Interviewer: The target is a CRAL-TRIO domain-containing protein from the grass family, with this sequence: MSYPRSSKSDPTTKKQAAAAAVASEEQQAKMINEVRELLRPAEMPGFLTDSTVRRFLHARSWSAAQATKAVKETVKWRRQYRPDEIRWDDIPGREHEVKRAYIADYLDKDGRTVVVTVPAIKSQISAKEQVKLLVYTLESCTAGSENGQESVVWIADFRGWTLSSTPLAQSRQSMNIIQKHYPGLIAAAILFDPPKIFESFWKMLSYFIEPELEKKVKFVYTDNPESQRIMADMFDMEKLDSAFGGRSASGIDVAKYSERMRTGDQIRGLR

The starting design is a 68-residue minibinder: NEEKELTEEEMKKLSINELKEVLKNYEKFLKELEEERSSGDSSVSSDIEMARRRIRALRRVLREKLAQ

In silico complex, binder last:
């Protein structure tokens, strides 16, 4: 059990509080405009909303120069990879039959989308196709919400996970995509019930994780009361899947999930 | 950050099978990084050196455990 140090006059606490000061709405609007002035006119106006630009600024410590550089890299990636054009049916049907990665049908207490991944379930598709599924899922999470900031809670279910099931190279690639092209999307990443050997894997993976994302990571264990409080603080336990300690029936109907994804694809296509 | 690095002390706490799996993961990772550099991405050079250091340490610890 770690003992948090509490000090009334700790200079580090005052410095951290000052550094964590959130820019006023007026300052944020000014910096959003500054980024827009540094970009080529009209670059991807449907993608580069005020909300998107704000997320890039936040991820770059509100540096207009750094945010602009990051936006340019993402615009180039979006032109080449075309993430907004991926459809559910571009993913091989055999992967539809497994519940390895999905968007939950419930939200957290703050109305955030919940994404669930289950690393112990063997994927039925190649690493390249798994990246496509990841990107598809992230694009689906960004549709329709106007919360201008962090909008996803990620539950990674490590029950049954073994060290042999997770390639480091693929994990690095996934972290690069999330951190570089979807900055500010993840509000919390819950690592659910990992085995003790996971600590070694986490040290391998955390090398590639930026501090801003790392601080959002929460380790949750079913046999730990503090972990149970963390989940109850974040979720309405009447809606949370019983697999994660909630009181709602466990499971996603694969056919209904596929229909939900296809419906979302049709809506995105009208834009 | 030194706290993000798997130290030799931590490696010694792993079983032989766990060490083999960690080593296998790093060896595959190094191979993929070398392919990226061969395709013209010079930005991965520091990652390659990090992977090589960790593989050497993992092999050293594994050899010590196998000698017991």
């Amino acid at each position: 059990m770690s003992y948090p140090r509490s000090s009334k006059s700790d200079p580090t606490t005052k410095k951290q509080a000052a550094a964590a000061a959130v820019a006023s709405e007026e300052q944020q609007a000014k910096m959003i405009n500054e980024v827009r002035e540094l970009l080529r006119p009209a670059e991807m106006p449907g993608f580069l909303t005020d909300s998107t630009v704000r997320r890039f600024l936040h991820a770059r410590s509100w540096s207009a120069a750094q945010a602009t550089k990051a936006v340019k890299e993402t615009v180039k990636w979006r032109r080449q990879y075309r993430p907004d054009e991926i459809r559910w049916d571009d993913i091989p049907g055999r992967e539809h039959e497994v519940k390895r990665a999905y968007i939950a049908d419930y939200l957290d207490k703050d109305g955030r989308t919940v994404v669930v991944t289950v690393p112990a379930i063997k994927s039925q598709i190649s690493a390249k196709e798994q990246v496509k599924l990841l990107v598809y899922t992230l694009e689906s999470c960004t549709a329709g919400s106007e919360n201008g900031q962090e909008s996803v809670v990620w539950i990674a279910d490590f029950r049954g996970w073994t060290l042999s099931s997770t390639p480091l190279a693929q994990s690095r690639q996934s972290m690069n995509i999330i951190q570089k092209h979807y900055p500010g999307l993840i509000a919390a990443a819950i690592l659910f019930d990992p085995p003790k050997i996971f600590e070694s894997f986490w040290k391998m993976l955390s090398y590639f994780i930026e501090p801003e994302l790392e601080k959002k990571v929460k380790f949750v264990y079913t046999d730990n009361p503090e972990s149970q409080r963390i989940m109850a603080d974040m979720f309405d336990m009447e809606k949370l899947d019983s697999a994660f300690g909630g009181r709602s029936a466990s499971g996603i109907d694969v056919a209904k999930y596929s229909e939900r994804m296809r419906t979302g694809d049709q809506i995105r296509g009208l834009r | 950050n030194e706290e993000k690095e798997l130290t030799e002390e931590e490696m010694k706490k792993l079983s032989i099978n766990e060490l083999k799996e960690v080593l296998k993961n790093y060896e595959k990772f190094l191979k993929e990084l070398e392919e990226e550099r061969s395709s013209g991405d010079s930005s991965v050079s520091s990652d390659i050196e990090m992977a090589r250091r960790r593989i050497r340490a993992l092999r050293r610890v594994l050899r010590e455990k196998l000698a017991q």

How does it sit?

Designer: Its second helix lies along a largely hydrophobic target surface, with Val22, Tyr26 and Phe29 covering target Leu163, Leu168, Met204 and Phe208. Binder Glu36 and Asp47 form salt bridges with target Arg172, while Lys4 and Glu10 pair with target Glu214 and Lys203. All structures and outcomes here come from a model's predictions, with nothing measured in a lab. Residues numbered above 68 always belong to the target.

Interviewer: What happens with E36K and D47N?

Designer: The pair is predicted to be harmless, and the parent sequence, our best so far, stays. Both salt bridges to Arg172 vanish and the binder shifts. Lys36, on helix 2, grazes Tyr207 and Phe208, while Asn47, on helix 3, rests against Tyr207. Those bridges appear dispensable, or the new pose compensates.

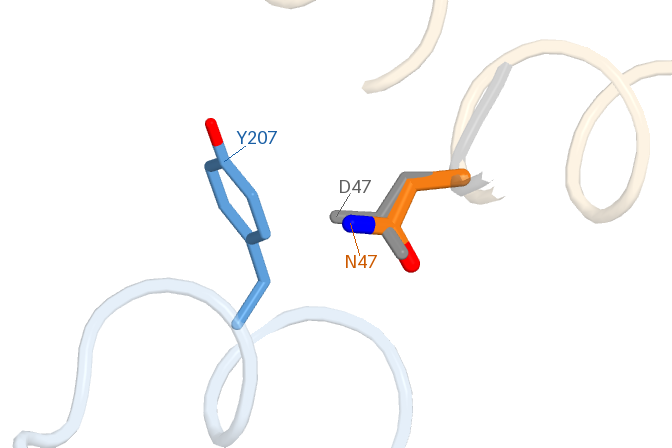
D47N near target Tyr207, with the old binder overlaid on the new pose, the old side chain gray, the new one orange and the target blue. Here and below, any dashes link polar atoms that lie close in one sampled model; the text follows the consensus of the predictions, so the two can differ.

Interviewer: And L14Y with D47A?

Designer: Predicted affinity increases greatly, and this becomes the parent sequence. In the loop before helix 2, Leu14 only brushes Ile197 and Ser200, whereas tyrosine settles against Ile197. Ala47 trades the Arg172 bridge for packing on Tyr207 and Phe208, and binder Val22 gains contact with Ile197 and Ser200. Better nonpolar coverage is a plausible reason, but neither replacement can take the credit alone.

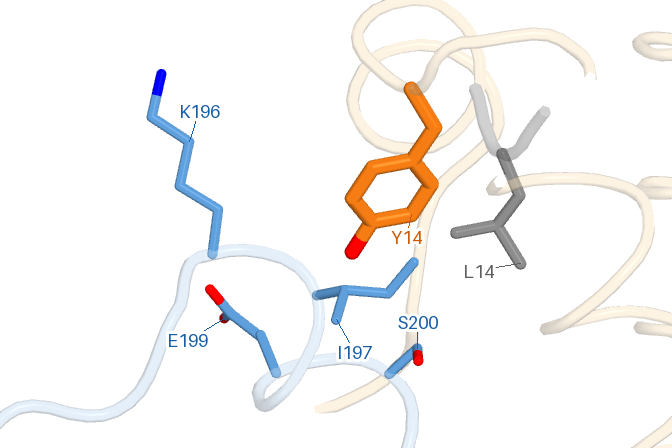
L14Y beside target Lys196, Ile197, Glu199 and Ser200.

Interviewer: What about N25Y, on helix 2?

Designer: The predicted effect is positive, so it is carried forward. Asparagine in this parent scarcely reaches Leu163. Tyrosine lies against Leu163, Thr166, Leu168 and Phe201 and hydrogen-bonds to the Thr166 backbone. It may simply suit this mostly nonpolar patch better than an amide does.

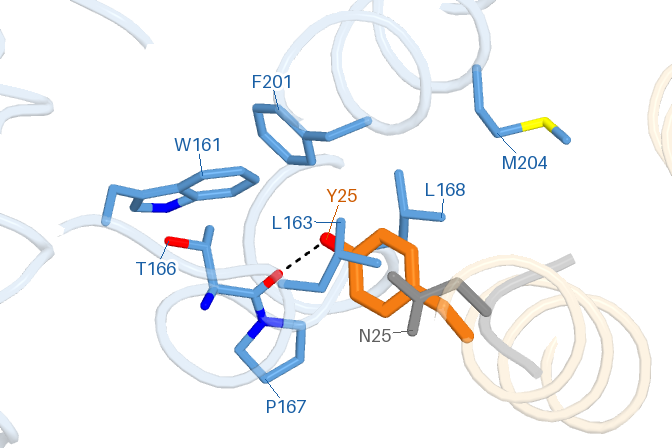
N25Y among target residues including Leu163, Thr166, Leu168 and Phe201.

Interviewer: How does E10Q fare?

Designer: It is level with the parent by the score and is not kept. On helix 1, Glu10 bridges to Lys203 but sits near the like-charged Glu199. Glutamine gives up the bridge and hydrogen-bonds to Glu199, so the loss and the relief may cancel.

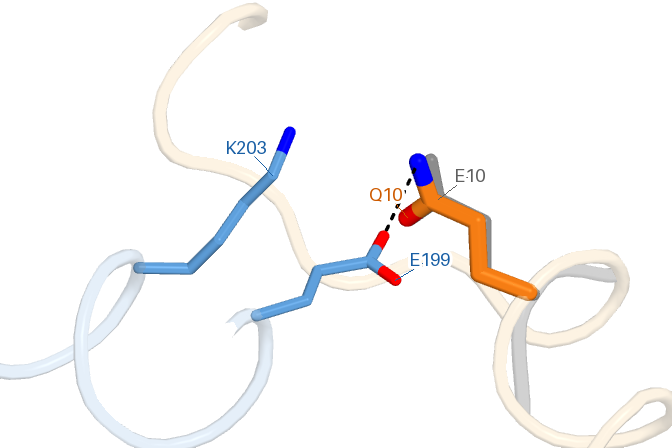
E10Q with target Glu199 and Lys203.

Interviewer: Suppose we combine F29N and K31R on helix 2?

Designer: Predicted affinity hardly changes, and the parent stays. Phe29 spans Leu168, Ala169, Arg172, Met204 and Phe208, while asparagine retains only Leu168 and Met204. Position 31 has no lasting target contact either way. The contacts don't explain why losing the ring costs so little.

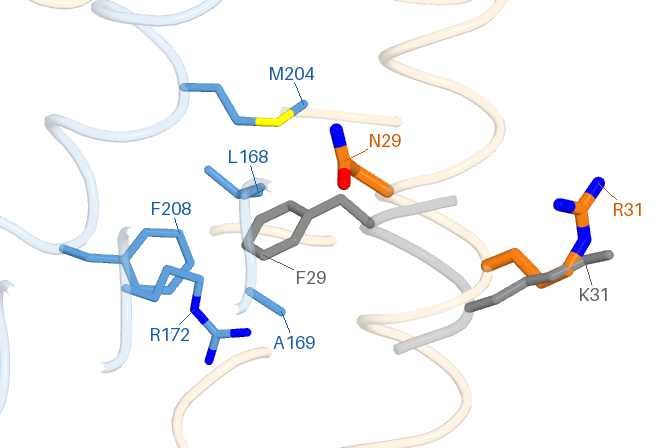
F29N and K31R, with target Leu168, Ala169, Arg172, Met204 and Phe208.

Interviewer: And Y25S?

Designer: That is predicted to be harmless, though Tyr25 is retained. Serine loses the packing and the Thr166 hydrogen bond, merely skimming Leu168. So ring contacts cannot fully explain tyrosine's earlier gain, and leaving asparagine behind may be part of it.

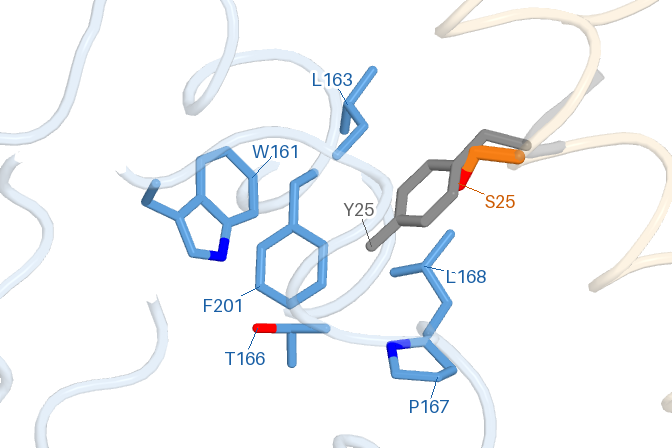
Y25S near target Leu163, Thr166, Leu168 and Phe201.

Interviewer: What do F29G and E36R do together?

Designer: Predicted affinity decreases sharply, so both are dropped. Glycine barely meets Arg172, Met204 and Phe208. Arg36 lies on Phe208 in place of the Arg172 bridge, and the binder takes a different pose. Glycine can loosen a helix, and arginine may be repelled by Arg172, but the two effects can't be separated.

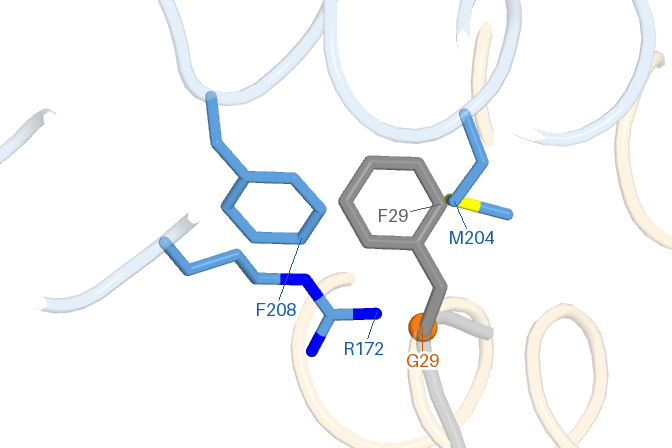
F29G near target Arg172, Met204 and Phe208, with the old binder overlaid on the new pose.

Interviewer: How about E5V with E36N?

Designer: The predicted effect is neutral, leaving the parent in place. In the N-terminal loop, Glu5's backbone hydrogen bond to Lys203 gives way to a faint touch from valine. Asn36 loses steady target contact, while binder Glu32 comes to rest on Ala169. Again, the Arg172 bridge seems optional.

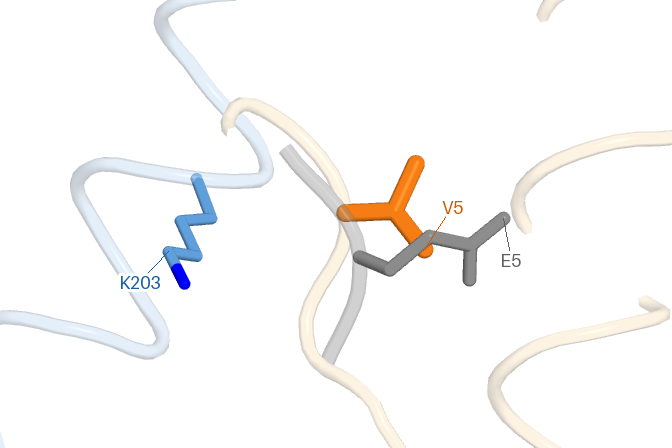
E5V beside target Lys203.

Interviewer: And F29E with R54I?

Designer: This mutant is far inferior by the score and is discarded. Glu29 keeps only Leu168 and Met204. Ile54, on helix 3, loses arginine's hydrogen bond to the Lys203 backbone, and binder Tyr14 and Tyr25 lose their bonds to Glu199 and Thr166. Asn29 is tolerated with the same neighbors as Glu29, so placing a charge against them may be costly, though Ile54 could contribute.

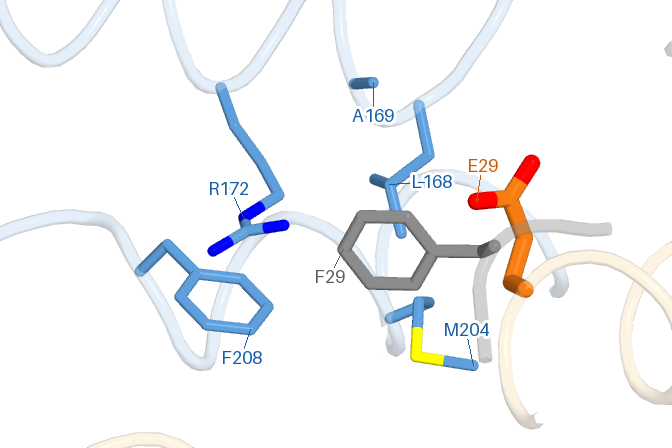
F29E with target Leu168, Ala169, Arg172, Met204 and Phe208.

Interviewer: What if F29A accompanies E36R?

Designer: That is predicted to be very harmful, so the parent stands. Alanine keeps only Met204 and Phe208, and Arg36 exchanges the salt bridge for glancing contact with Tyr207 and Phe208. The binder shifts, its N-terminal loop leaving Ser206. Alanine favors helices, so glycine's flexibility probably isn't the whole earlier story. Both mutants shrink position 29 and carry Arg36, and either could be responsible.

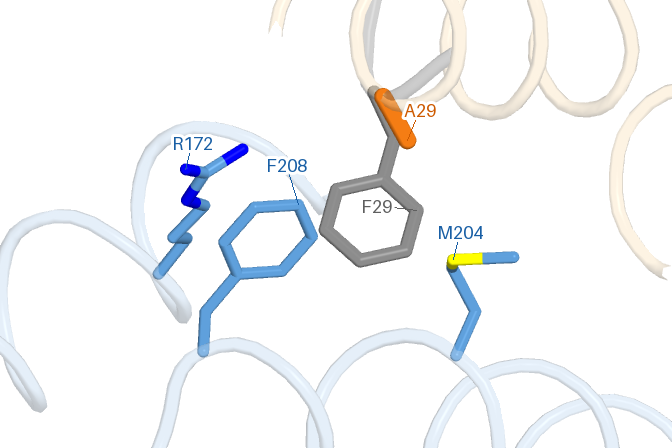
F29A near target Arg172, Met204 and Phe208, with the old binder overlaid on the new pose.

Interviewer: What does T7S do?

Designer: Predicted affinity holds steady, and it isn't adopted. Neither residue at this loop position stays in touch with the target, so the lost methyl probably matters little.

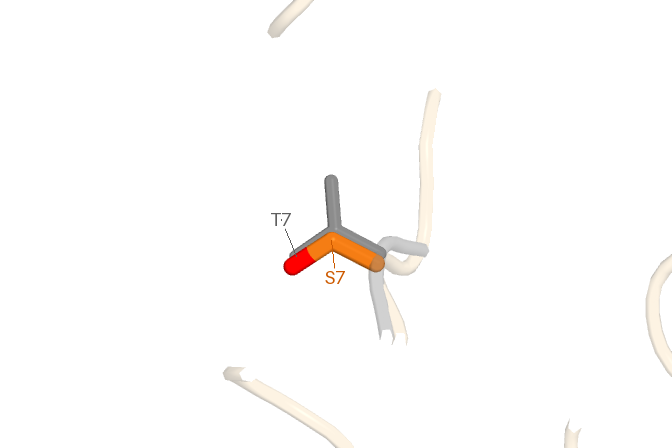
T7S, with no target residue close enough to draw.

Interviewer: And A57M?

Designer: It ties with the parent by the score, so alanine stays. Even the longer methionine finds no steady target contact from this part of helix 3.

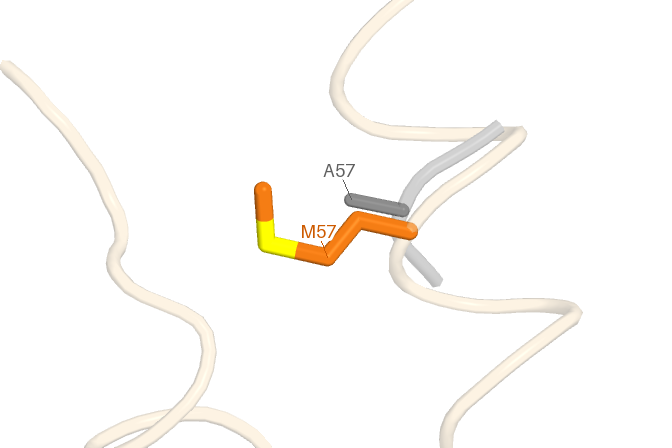
A57M, with no target residue near enough to show.

Interviewer: How do L6H and Y26V fare?

Designer: The predicted effect is negative, and neither is kept. In the N-terminal loop, His6 retains leucine's contacts with Ser200 and Lys203 but not Glu199. On helix 2, Tyr26 covers Leu168, Ser200 and Met204 and hydrogen-bonds to the Ser200 backbone, whereas valine reaches only Met204. That lost reach is a likely cause, though histidine may share the blame.

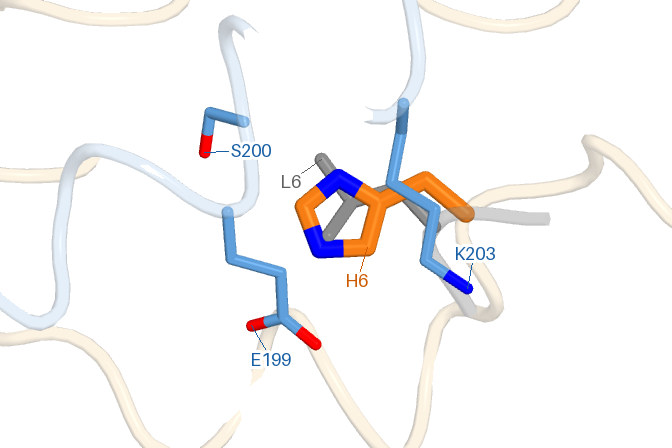
L6H with target Glu199, Ser200 and Lys203.

Interviewer: And E3R with Y26K?

Designer: Predicted affinity decreases steeply, so the parent remains. Position 3, in the N-terminal loop, just grazes Lys203 before and after. Lys26 keeps only Met204, and binder Phe29 pulls away from Ala169, Arg172 and Met204. Although never replaced alone, Tyr26 seems to supply packing and a hydrogen bond that neither valine nor lysine reproduces.

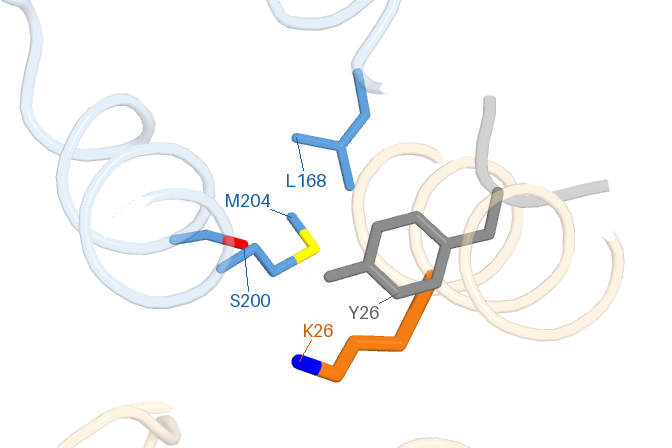
Y26K with target Leu168, Ser200 and Met204.

Interviewer: What about E21K?

Designer: The charge reversal is predicted to be harmless, and Glu21 stays. Both side chains only skim Leu163 from helix 2, which suggests charge matters little there.

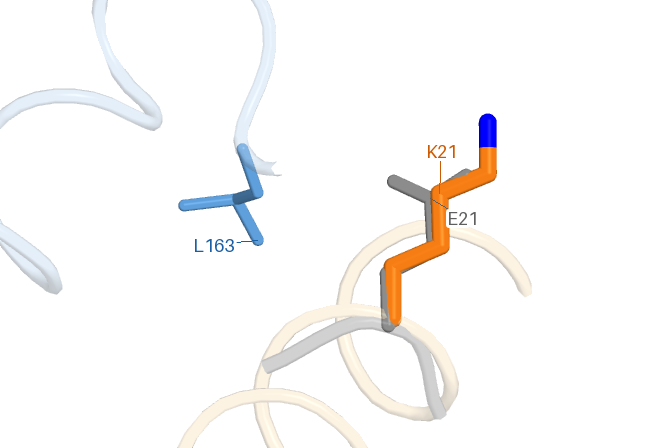
E21K beside target Leu163.

Interviewer: And E5Q with R54L?

Designer: The pair is predicted to be helpful and becomes the parent sequence. Both positions lose their hydrogen bonds with Lys203. Gln5 lightly touches Lys203 and Tyr207, Leu54 brushes Met204, and binder Glu32 gains Ala169. Removing a positive charge near Lys203 might help, but Ile54 also does that, in a mutant that fares much worse alongside Glu29. The contacts leave this gain unexplained.

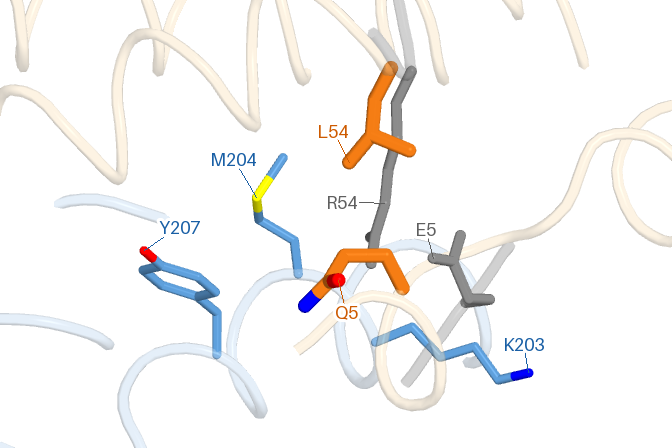
R54L and E5Q with target Lys203, Met204 and Tyr207.

Interviewer: Which design comes out best overall?

Designer: That one, carrying E5Q, L14Y, N25Y, D47A and R54L. It is far superior to the start by the score, and its interface is predicted with confidence. Its sequence is: NEEKQLTEEEMKKYSINELKEVLKYYEKFLKELEEERSSGDSSVSSAIEMARRLIRALRRVLREKLAQ

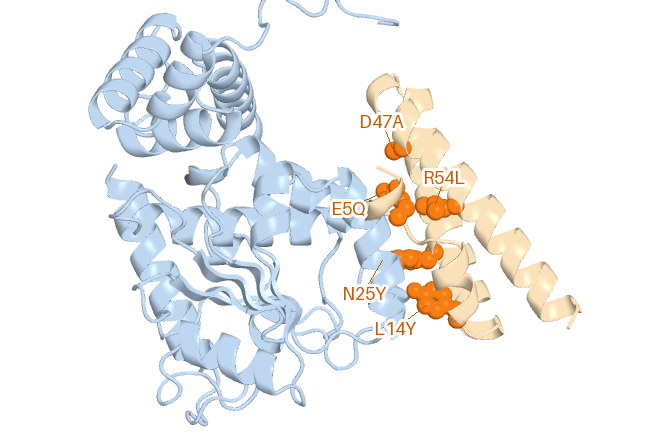
The final complex, with the target pale blue, the binder pale orange and side chains that differ from the start as orange spheres.

Interviewer: What does this target want from a binder?

Designer: The predictions favor broad nonpolar coverage, led by helix 2. They favor tyrosine at binder position 26, against target Leu168, Ser200 and Met204, and phenylalanine at 29, reaching Phe208, although asparagine is tolerated there in one pairing. Tyr14 on target Ile197 and a small, uncharged Ala47 against Tyr207 and Phe208 are favored together, as are Gln5 and Leu54. Position 25 takes tyrosine or serine, with tyrosine preferred over asparagine. Val22 and Met50 complete the modelled packing.

The salt bridges to target Arg172 and Lys203 look negotiable, and binder positions 7, 21 and 57 accept the replacements tried. The predictions argue against valine or lysine at 26, against glycine or alanine at 29 alongside Arg36, and against Glu29 with Ile54, though all these warnings come from paired replacements.